# Editing a nanobody against a Bacteroidales FHA domain protein

The target is an FHA domain-containing protein from Bacteroidales, possibly just one domain of the full protein. The site spans several strands, their neighbouring loops and an acidic C-terminal tail.

Target sequence: MKRVLCPRCDGYVAFDERRCCAGESLFLVCSHCGKSFSLSYEEIIRQPDTTDCGTLVVLENNCCERQEFPFVLGDNVIGRRNKGTDVDIAIESSDADLERRHCIIHVRRNKSGELVYTLRDCSARSGTYLRQERLGKRDQVRLENADVVSIGGTTFIVRFPGCEEE

Starting nanobody: EVQLVESGGGVVQPGGSLRLSCVASRITKSLYFMAWYRQTPGNQRDWLATIINPKFKDYADSVKGRFTVSRDNAKNTVYLQMNSLRPEDTALYYCRDLLYGYWGQGTLVTVSS

Predicted starting complex, target first:
Amino acid sequence: MKRVLCPRCDGYVAFDERRCCAGESLFLVCSHCGKSFSLSYEEIIRQPDTTDCGTLVVLENNCCERQEFPFVLGDNVIGRRNKGTDVDIAIESSDADLERRHCIIHVRRNKSGELVYTLRDCSARSGTYLRQERLGKRDQVRLENADVVSIGGTTFIVRFPGCEEE
Amino acid sequence: EVQLVESGGGVVQPGGSLRLSCVASRITKSLYFMAWYRQTPGNQRDWLATIINPKFKDYADSVKGRFTVSRDNAKNTVYLQMNSLRPEDTALYYCRDLLYGYWGQGTLVTVSS
């Protein structure tokens, strides 16, 4: 499964790349705005793997609203949104203890094809807490669905794909 | 579709107390990551309190010290205890599932003399 941005609304359109062969095109319709468009085989194979890697769910507090961010394969650098911020998950917040680059969640596939999530701290002054325990400087800790992470005064939940009702 | 059901709203005088309850429409739905919000006409919903587990609770500054969120695991029910109620607490009160974002239907609280 892959996805591409809609040319009209910047919504994502998911598709099964296995339905298209060399020399063919795939016809897509955006479920968000109704725009139809096509992708050639070459465009399809250039699309990054958009496997649903789950969601980071930021809890609302006095400094920020609830926010959701999709994980991607590889490193997901997490921090406070700031002008010129170069992180993958940029949380909109006034929390002064949430650093611009606070922690990293790495997502990879194991030999069985299952997604494995590991959390590490980016030397944040306020620390990174998993299940209310502070990570050490060199810790890389495997996450489970619905794990709770605190960074500064901000708390987020790690939601794995397909895990409703957990 | 999972629906959240609030109850316990009503009319109360200033200084009074009410306890709101939140349950899921499906008995197997866990209310582990929950929040309370309220809304007055013409305004956005305001966050009030969050409960993730018996130990994690957080409150908006406007209700801290007056409102308490809690969970009864045996009944799979989340509560909002509201004390020292003021006329400005008059609103529709909603519970929300934080993990998936589902809203309840709301229960009306009116604080008036």

The structures and binding effects here are a prediction model's presumably sensible guesses, and none is measured. Numbering runs sequentially along each chain, with no antibody scheme.

At the start, the binder's F33, I52, L98 and L99 cover a hydrophobic patch made of target L59, A146, V148 and I157. The binder's framework meets the target's E60 to N62 loop, and CDR3 reaches the tail.

## F to L at position 56, L to G at position 99

This candidate scores far below the starting design. In CDR2, F56 only grazes target T155, while L99 in CDR3 rests against target I157 and R159. Glycine removes that side chain and loosens the backbone, a plausible cost, though no reliable pose emerges to check.

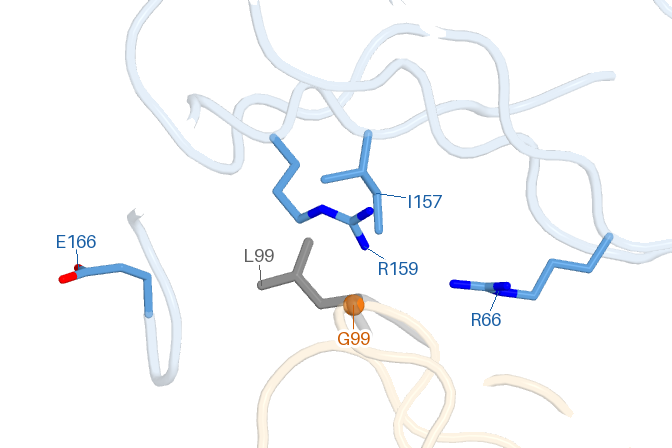
L to G at position 99 is overlaid on the earlier pose, with the old residue gray, the new orange, and target residues including I157 and R159 blue. Here and below, any dashes link polar atoms that lie close in one sampled model; a bond that most other predictions lack is treated as absent in the text.

## K to R at position 55, G to N at position 101

The pair comes out far behind the start in the prediction. K55 in CDR2 and G101 in CDR3 only brush target Q132 and R66, respectively. The candidate cannot be placed with confidence, and such light contacts do not explain the drop.

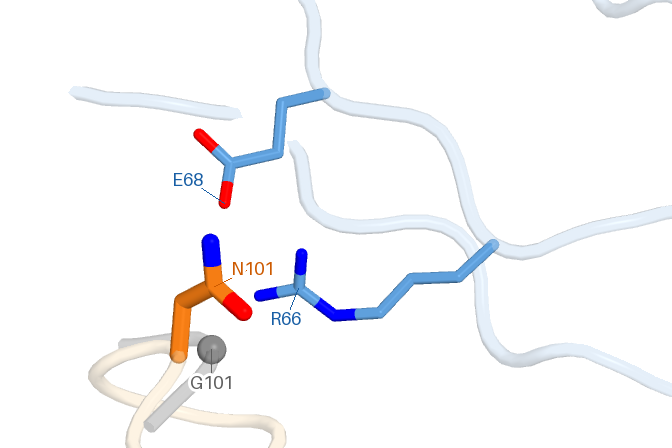
G to N at position 101 is shown on the earlier pose, near target R66 and E68.

## T to A at position 50, Y to H at position 59

These CDR2 edits are predicted to make binding much weaker. T50 lightly touches target L59 and E60, and Y59 has a backbone hydrogen bond to target N62. Smaller side chains might support this region less well, but the new pose is uncertain.

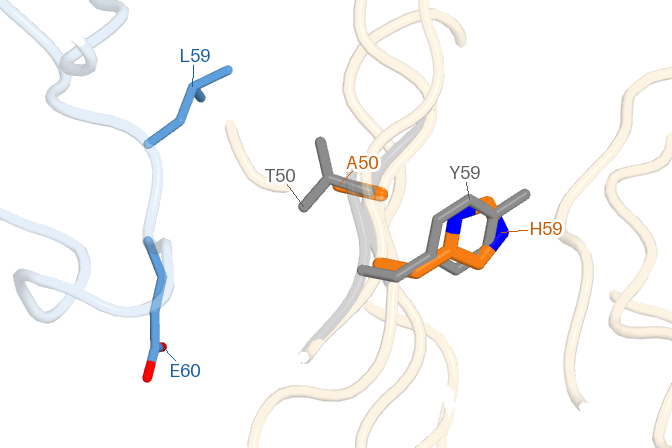
T to A at position 50 and Y to H at position 59 appear on the earlier pose with target L59 and E60.

## S to E at position 30, L to N at position 99

Against the start, this candidate scores far lower and has no dependable pose. S30 in CDR1 lies near target E165, which could repel a glutamate. Polar asparagine may also be a poor replacement for leucine against target I157.

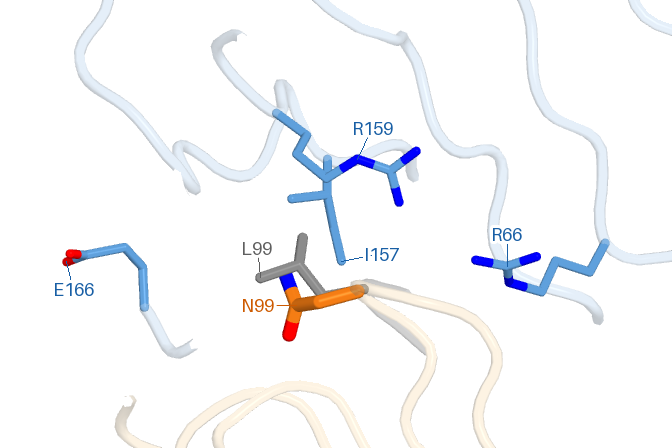
L to N at position 99 is overlaid on the earlier pose beside target I157 and R159.

## T to Y at position 50, Y to D at position 59

The prediction puts this candidate far behind. Tyrosine may crowd target L59 and E60, which threonine just reaches, while aspartate brings negative charge toward an already acidic loop. With no trustworthy pose, both explanations are tentative.

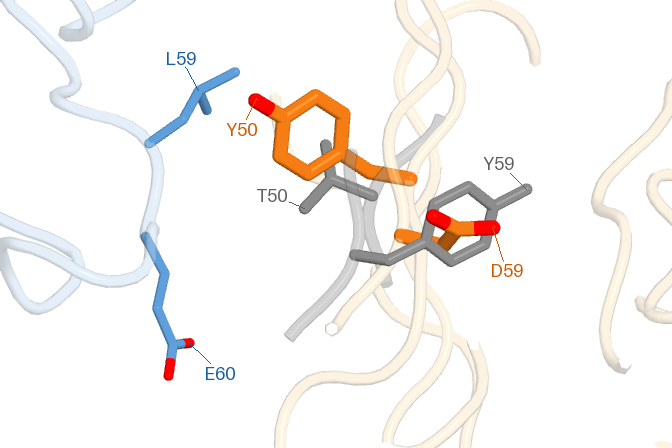
T to Y at position 50 and Y to D at position 59 are drawn with target L59 and E60.

## R to T at position 96, Y to K at position 100

This CDR3 candidate is predicted to bind far more weakly, and its placement is unresolved. Threonine removes a like charge near target R66. However, lysine replaces a ring lying against target R159, C163 and E164, a loss that may outweigh any relief.

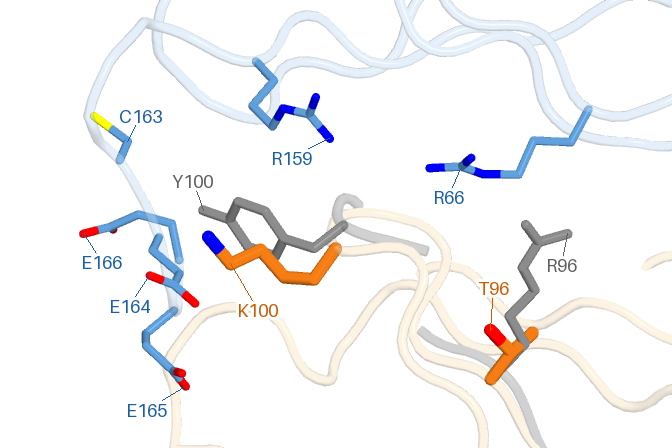
R to T at position 96 and Y to K at position 100 appear on the earlier pose with target R66, R159 and the tail.

## L to N at position 98, L to I at position 99

The candidate scores below the start. Originally, L98 contacts target L59 and makes a backbone hydrogen bond to target R66. Now the binder docks differently: N98 hydrogen-bonds to the backbone of target L5 and C6, and I99 meets target I44 and Q47. The leucines may help specify the original site.

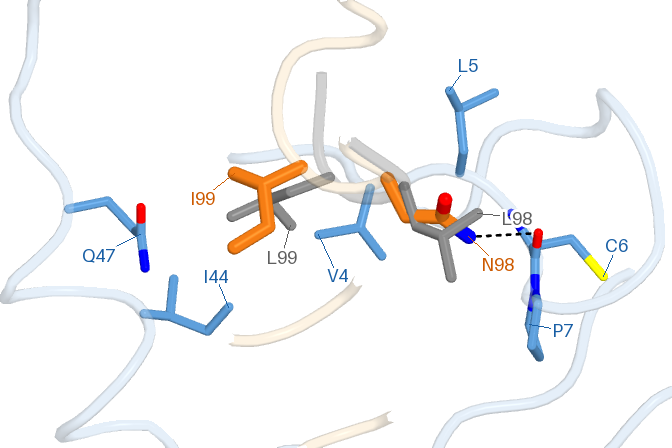
L to N at position 98 and L to I at position 99 appear near target L5, C6, I44 and Q47, with the old binder overlaid on the new pose.

## I to D at position 52, Y to F at position 100

This pair falls far behind in the prediction, so the start remains the best design so far. I52 in CDR2 sits on target L59 and V148, where burying a charge is probably costly. Phenylalanine also lacks the hydroxyl that Y100 can offer the target's tail backbone. No convincing pose is found.

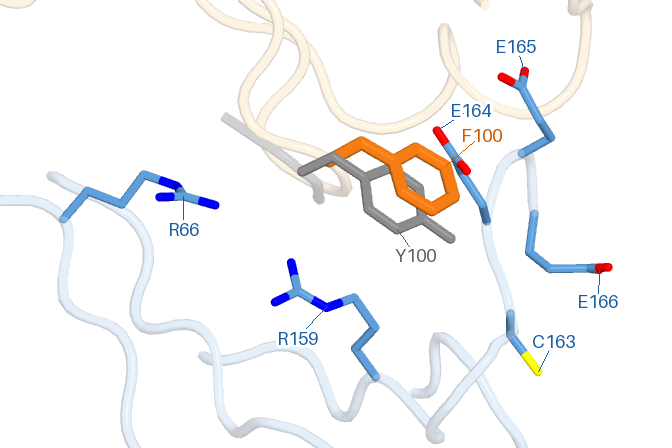
Y to F at position 100 is shown on the earlier pose with target R159, C163 and E164.

## F to K at position 56, G to D at position 101

This candidate comes out ahead in the prediction, and both edits carry forward. K56 grazes target T155 much as phenylalanine does. Where glycine hardly reaches target R66, D101 packs against it and forms a salt bridge.

That pairing is a plausible source of the gain, although neither edit is tested alone. It comes despite the nearby negative charge of target E68, and despite losing L99's contact with target I157 and Y100's hydrogen bond to target E164.

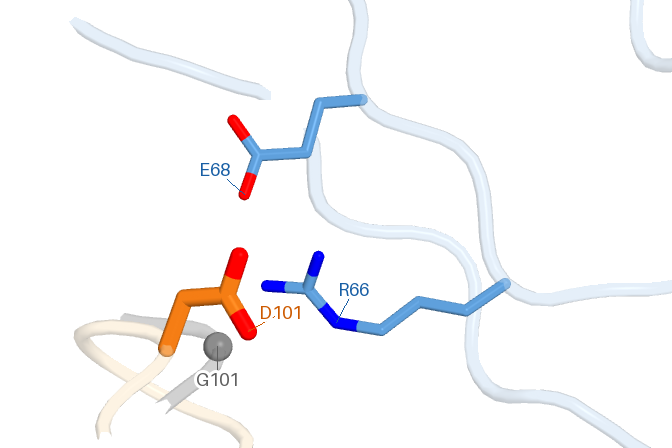
G to D at position 101 is drawn with target R66 and E68.

## I to N at position 52, Y to T at position 100, Y to F at position 102

The trio scores far below the new best design so far, without a reliable pose. Asparagine puts a polar group against target L59, threonine offers target R159 and the tail less surface, and phenylalanine cannot reproduce Y102's hydrogen bond to target E164. Any of these could matter.

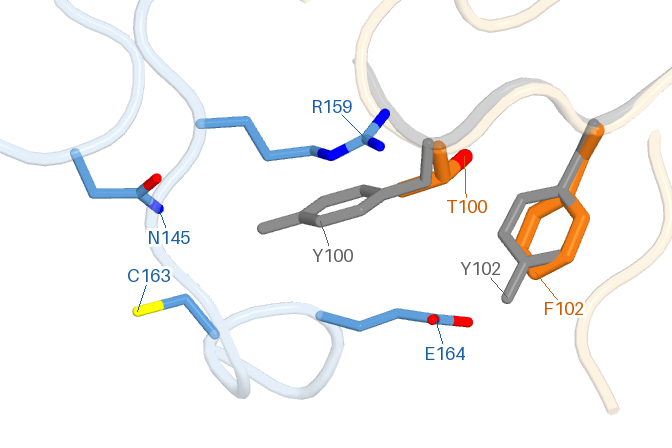
Y to T at position 100 and Y to F at position 102 appear on the earlier pose with target R159, C163 and E164.

## L to D at position 98, L to Q at position 99, D to N at position 101

Predicted binding is much weaker here. The leucines covering target L59, A146 and R159 become polar, and the charge paired with target R66 disappears. CDR3 probably loses much of its grip, though the resulting pose is uncertain.

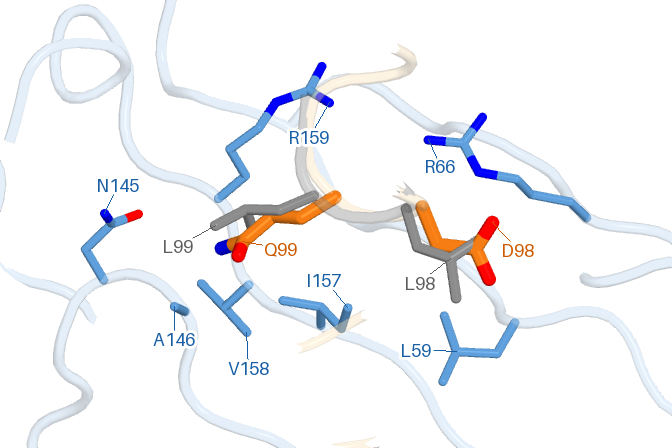
L to D at position 98 and L to Q at position 99 appear on the earlier pose with target L59, A146 and R159.

## T to D at position 28, P to I at position 54, L to F at position 99

This candidate scores far below the best design so far. Neither D28 in CDR1 nor I54 in CDR2 holds a steady contact. F99 keeps leucine's interactions and adds target I157, and framework Y37 gains packing against target E60, but Y102 loses its hydrogen bond to target E164. These contacts do not account for so large a drop.

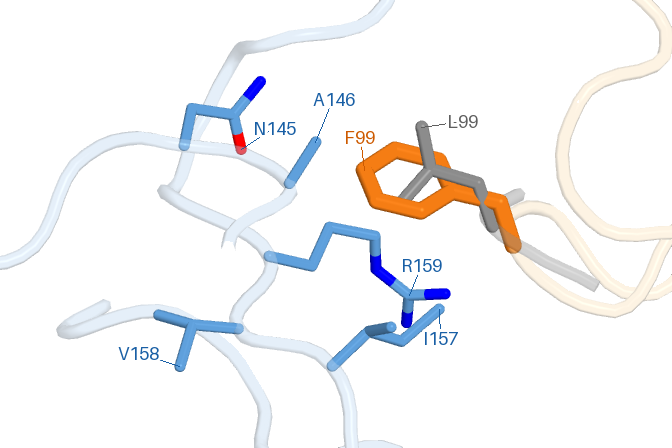
L to F at position 99 is drawn with target A146, I157 and R159.

## K to S at position 29, F to Y at position 33, P to E at position 54

This candidate is predicted to bind more tightly and becomes the best design so far, with all three edits kept. In CDR1, Y33 preserves the ring's packing against target A146, V148 and I157 while adding a hydrogen bond to the A146 backbone. S29 trades lysine's glancing contacts for a hydrogen bond to target E165.

E54 has no lasting contact, whereas proline brushes target Q132. The new hydrogen bonds may explain the gain, which comes even though D101 loses its salt bridge to target R66.

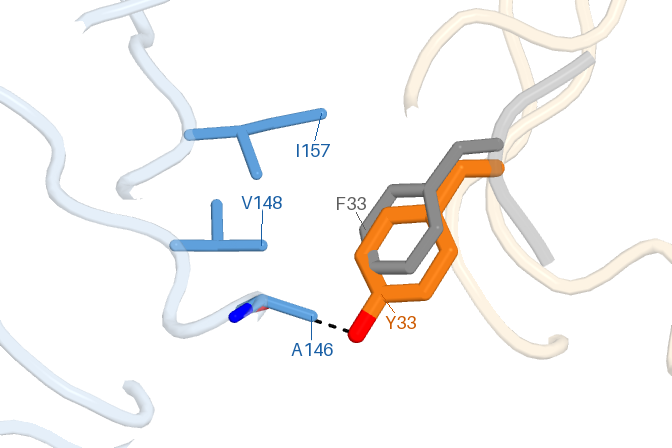
F to Y at position 33 is shown beside target A146, V148 and I157.

## Y to D at position 59, L to K at position 98

The pair lands far behind in the prediction. The binder shifts pose, with D59 skimming target R8 and K98 forming a salt bridge to target D10. Lysine probably suits leucine's old place against target L59 poorly.

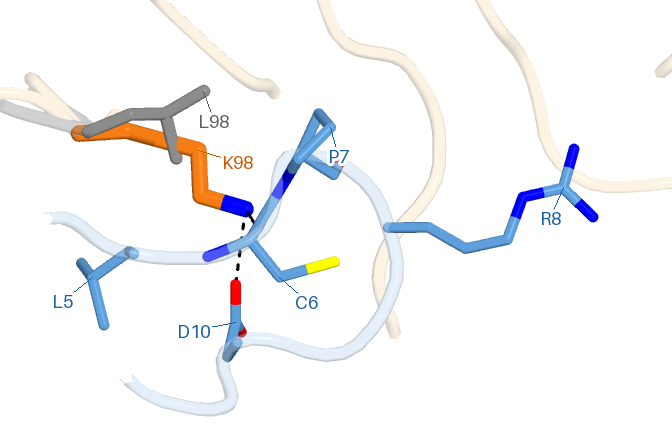
L to K at position 98 appears near target L5, C6, P7 and D10, with the old binder overlaid on the new pose.

## K to D at position 56, L to M at position 98, Y to L at position 100

This candidate scores far below the best design so far, in which K56 lies against target T155 and Y100 along the tail. In the altered pose, D56 grazes target S38, M98 pairs with target L5, and L100 has no stable partner. Hydrophobicity alone in CDR3 may not hold the original site.

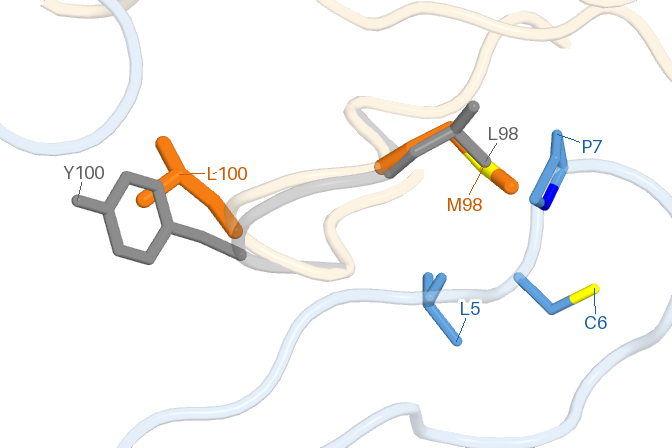
L to M at position 98 and Y to L at position 100 appear with target L5, C6 and P7, the old binder overlaid on the new pose.

## R to K at position 96, Y to W at position 100, D to S at position 101

Much weaker binding is predicted for this trio. K96 still puts positive charge near target R66, while S101 hydrogen-bonds to that arginine. W100 keeps tyrosine's packing partners but lacks its hydrogen bond to the target's C163 backbone. Losing that bond or aspartate's balancing charge could contribute.

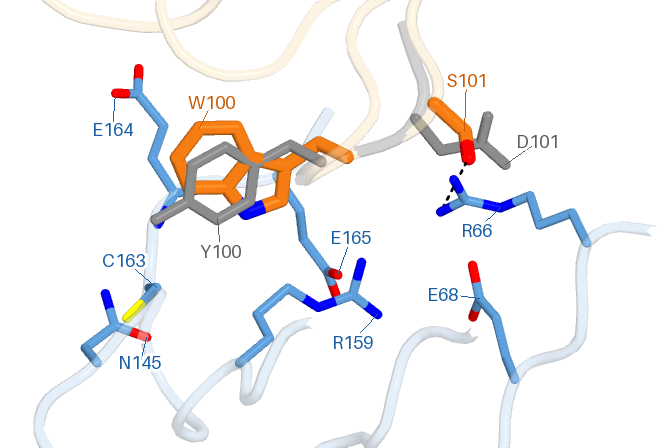
Y to W at position 100 and D to S at position 101 are drawn with target R66, R159 and C163.

## S to V at position 29, I to L at position 52

The candidate comes out far behind in the prediction. V29 loses the hydrogen bond to target E165, and L52 touches target L59 but no longer V148, suggesting that isoleucine's branching fits better. K56 also loses its packing against target T155. D101 regains its salt bridge, which evidently does not compensate.

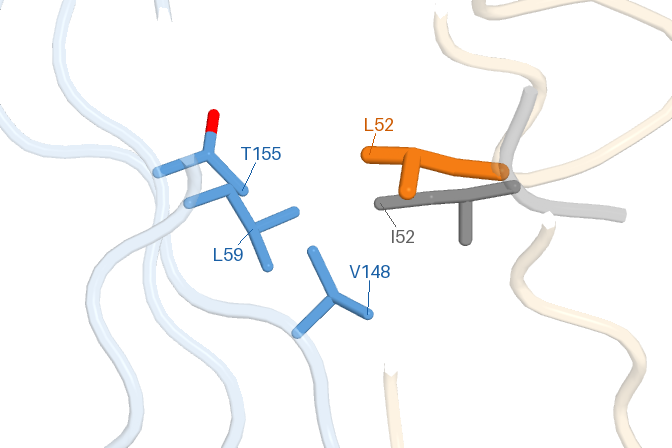
I to L at position 52 is shown with target L59, V148 and T155.

## S to R at position 29, I to D at position 52, D to S at position 101

This set scores far below the best design so far and yields no credible pose. Arginine may be too bulky for serine's place by target E165, aspartate puts charge on target L59 and V148, and S101 gives up charge complementarity with target R66.

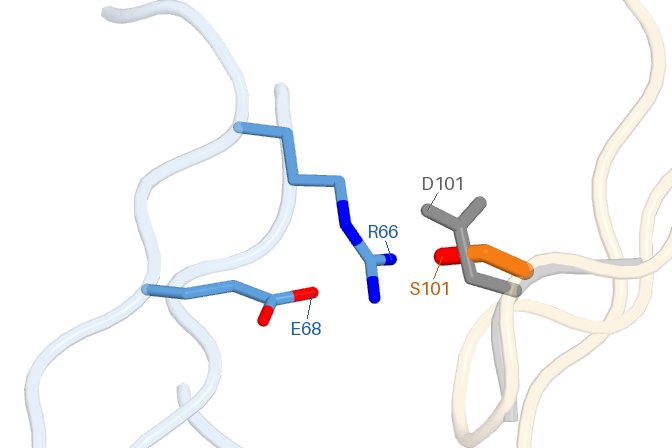
D to S at position 101 is overlaid on the earlier pose near target R66 and E68.

## What this target wants from a binder

The best design overall scores far above the start. It carries K to S at position 29, F to Y at position 33, P to E at position 54, F to K at position 56 and G to D at position 101.

Final sequence: EVQLVESGGGVVQPGGSLRLSCVASRITSSLYYMAWYRQTPGNQRDWLATIINEKKKDYADSVKGRFTVSRDNAKNTVYLQMNSLRPEDTALYYCRDLLYDYWGQGTLVTVSS

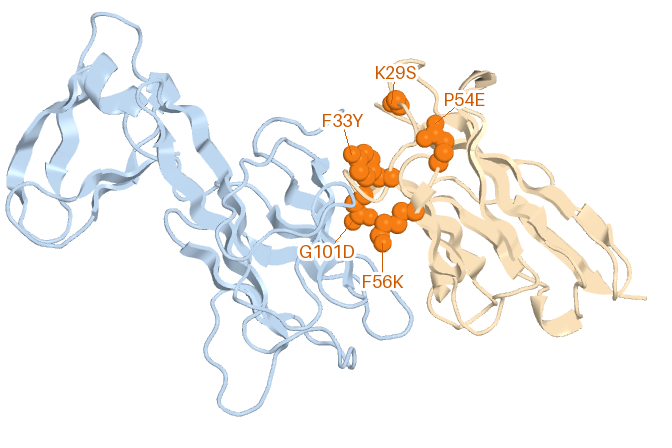
The final complex shows the target in pale blue, the binder in pale orange and the changed side chains as orange spheres.

The interface is confidently modelled, but edits always come in groups, so preferences at single positions are inferred. The predictions favor a hydrophobic core of binder I52, L98 and L99, together with tyrosines at 33 and 100 that both pack and hydrogen-bond to the target backbone. Binder Y37, W47, Y59 and D61 hold the target's E60 to N62 loop.

Around the edge, they favor a small hydrogen-bonding residue at 29 for target E165, lysine at 56 against target T155, and aspartate at 101 beside target R66, while binder R26 pairs with target E166. They disfavor polar or charged replacements in the core and the loss of Y59 or Y100. Even candidates with other hydrophobic residues at 52, 98 or 99 score lower, so shape appears to matter alongside chemistry.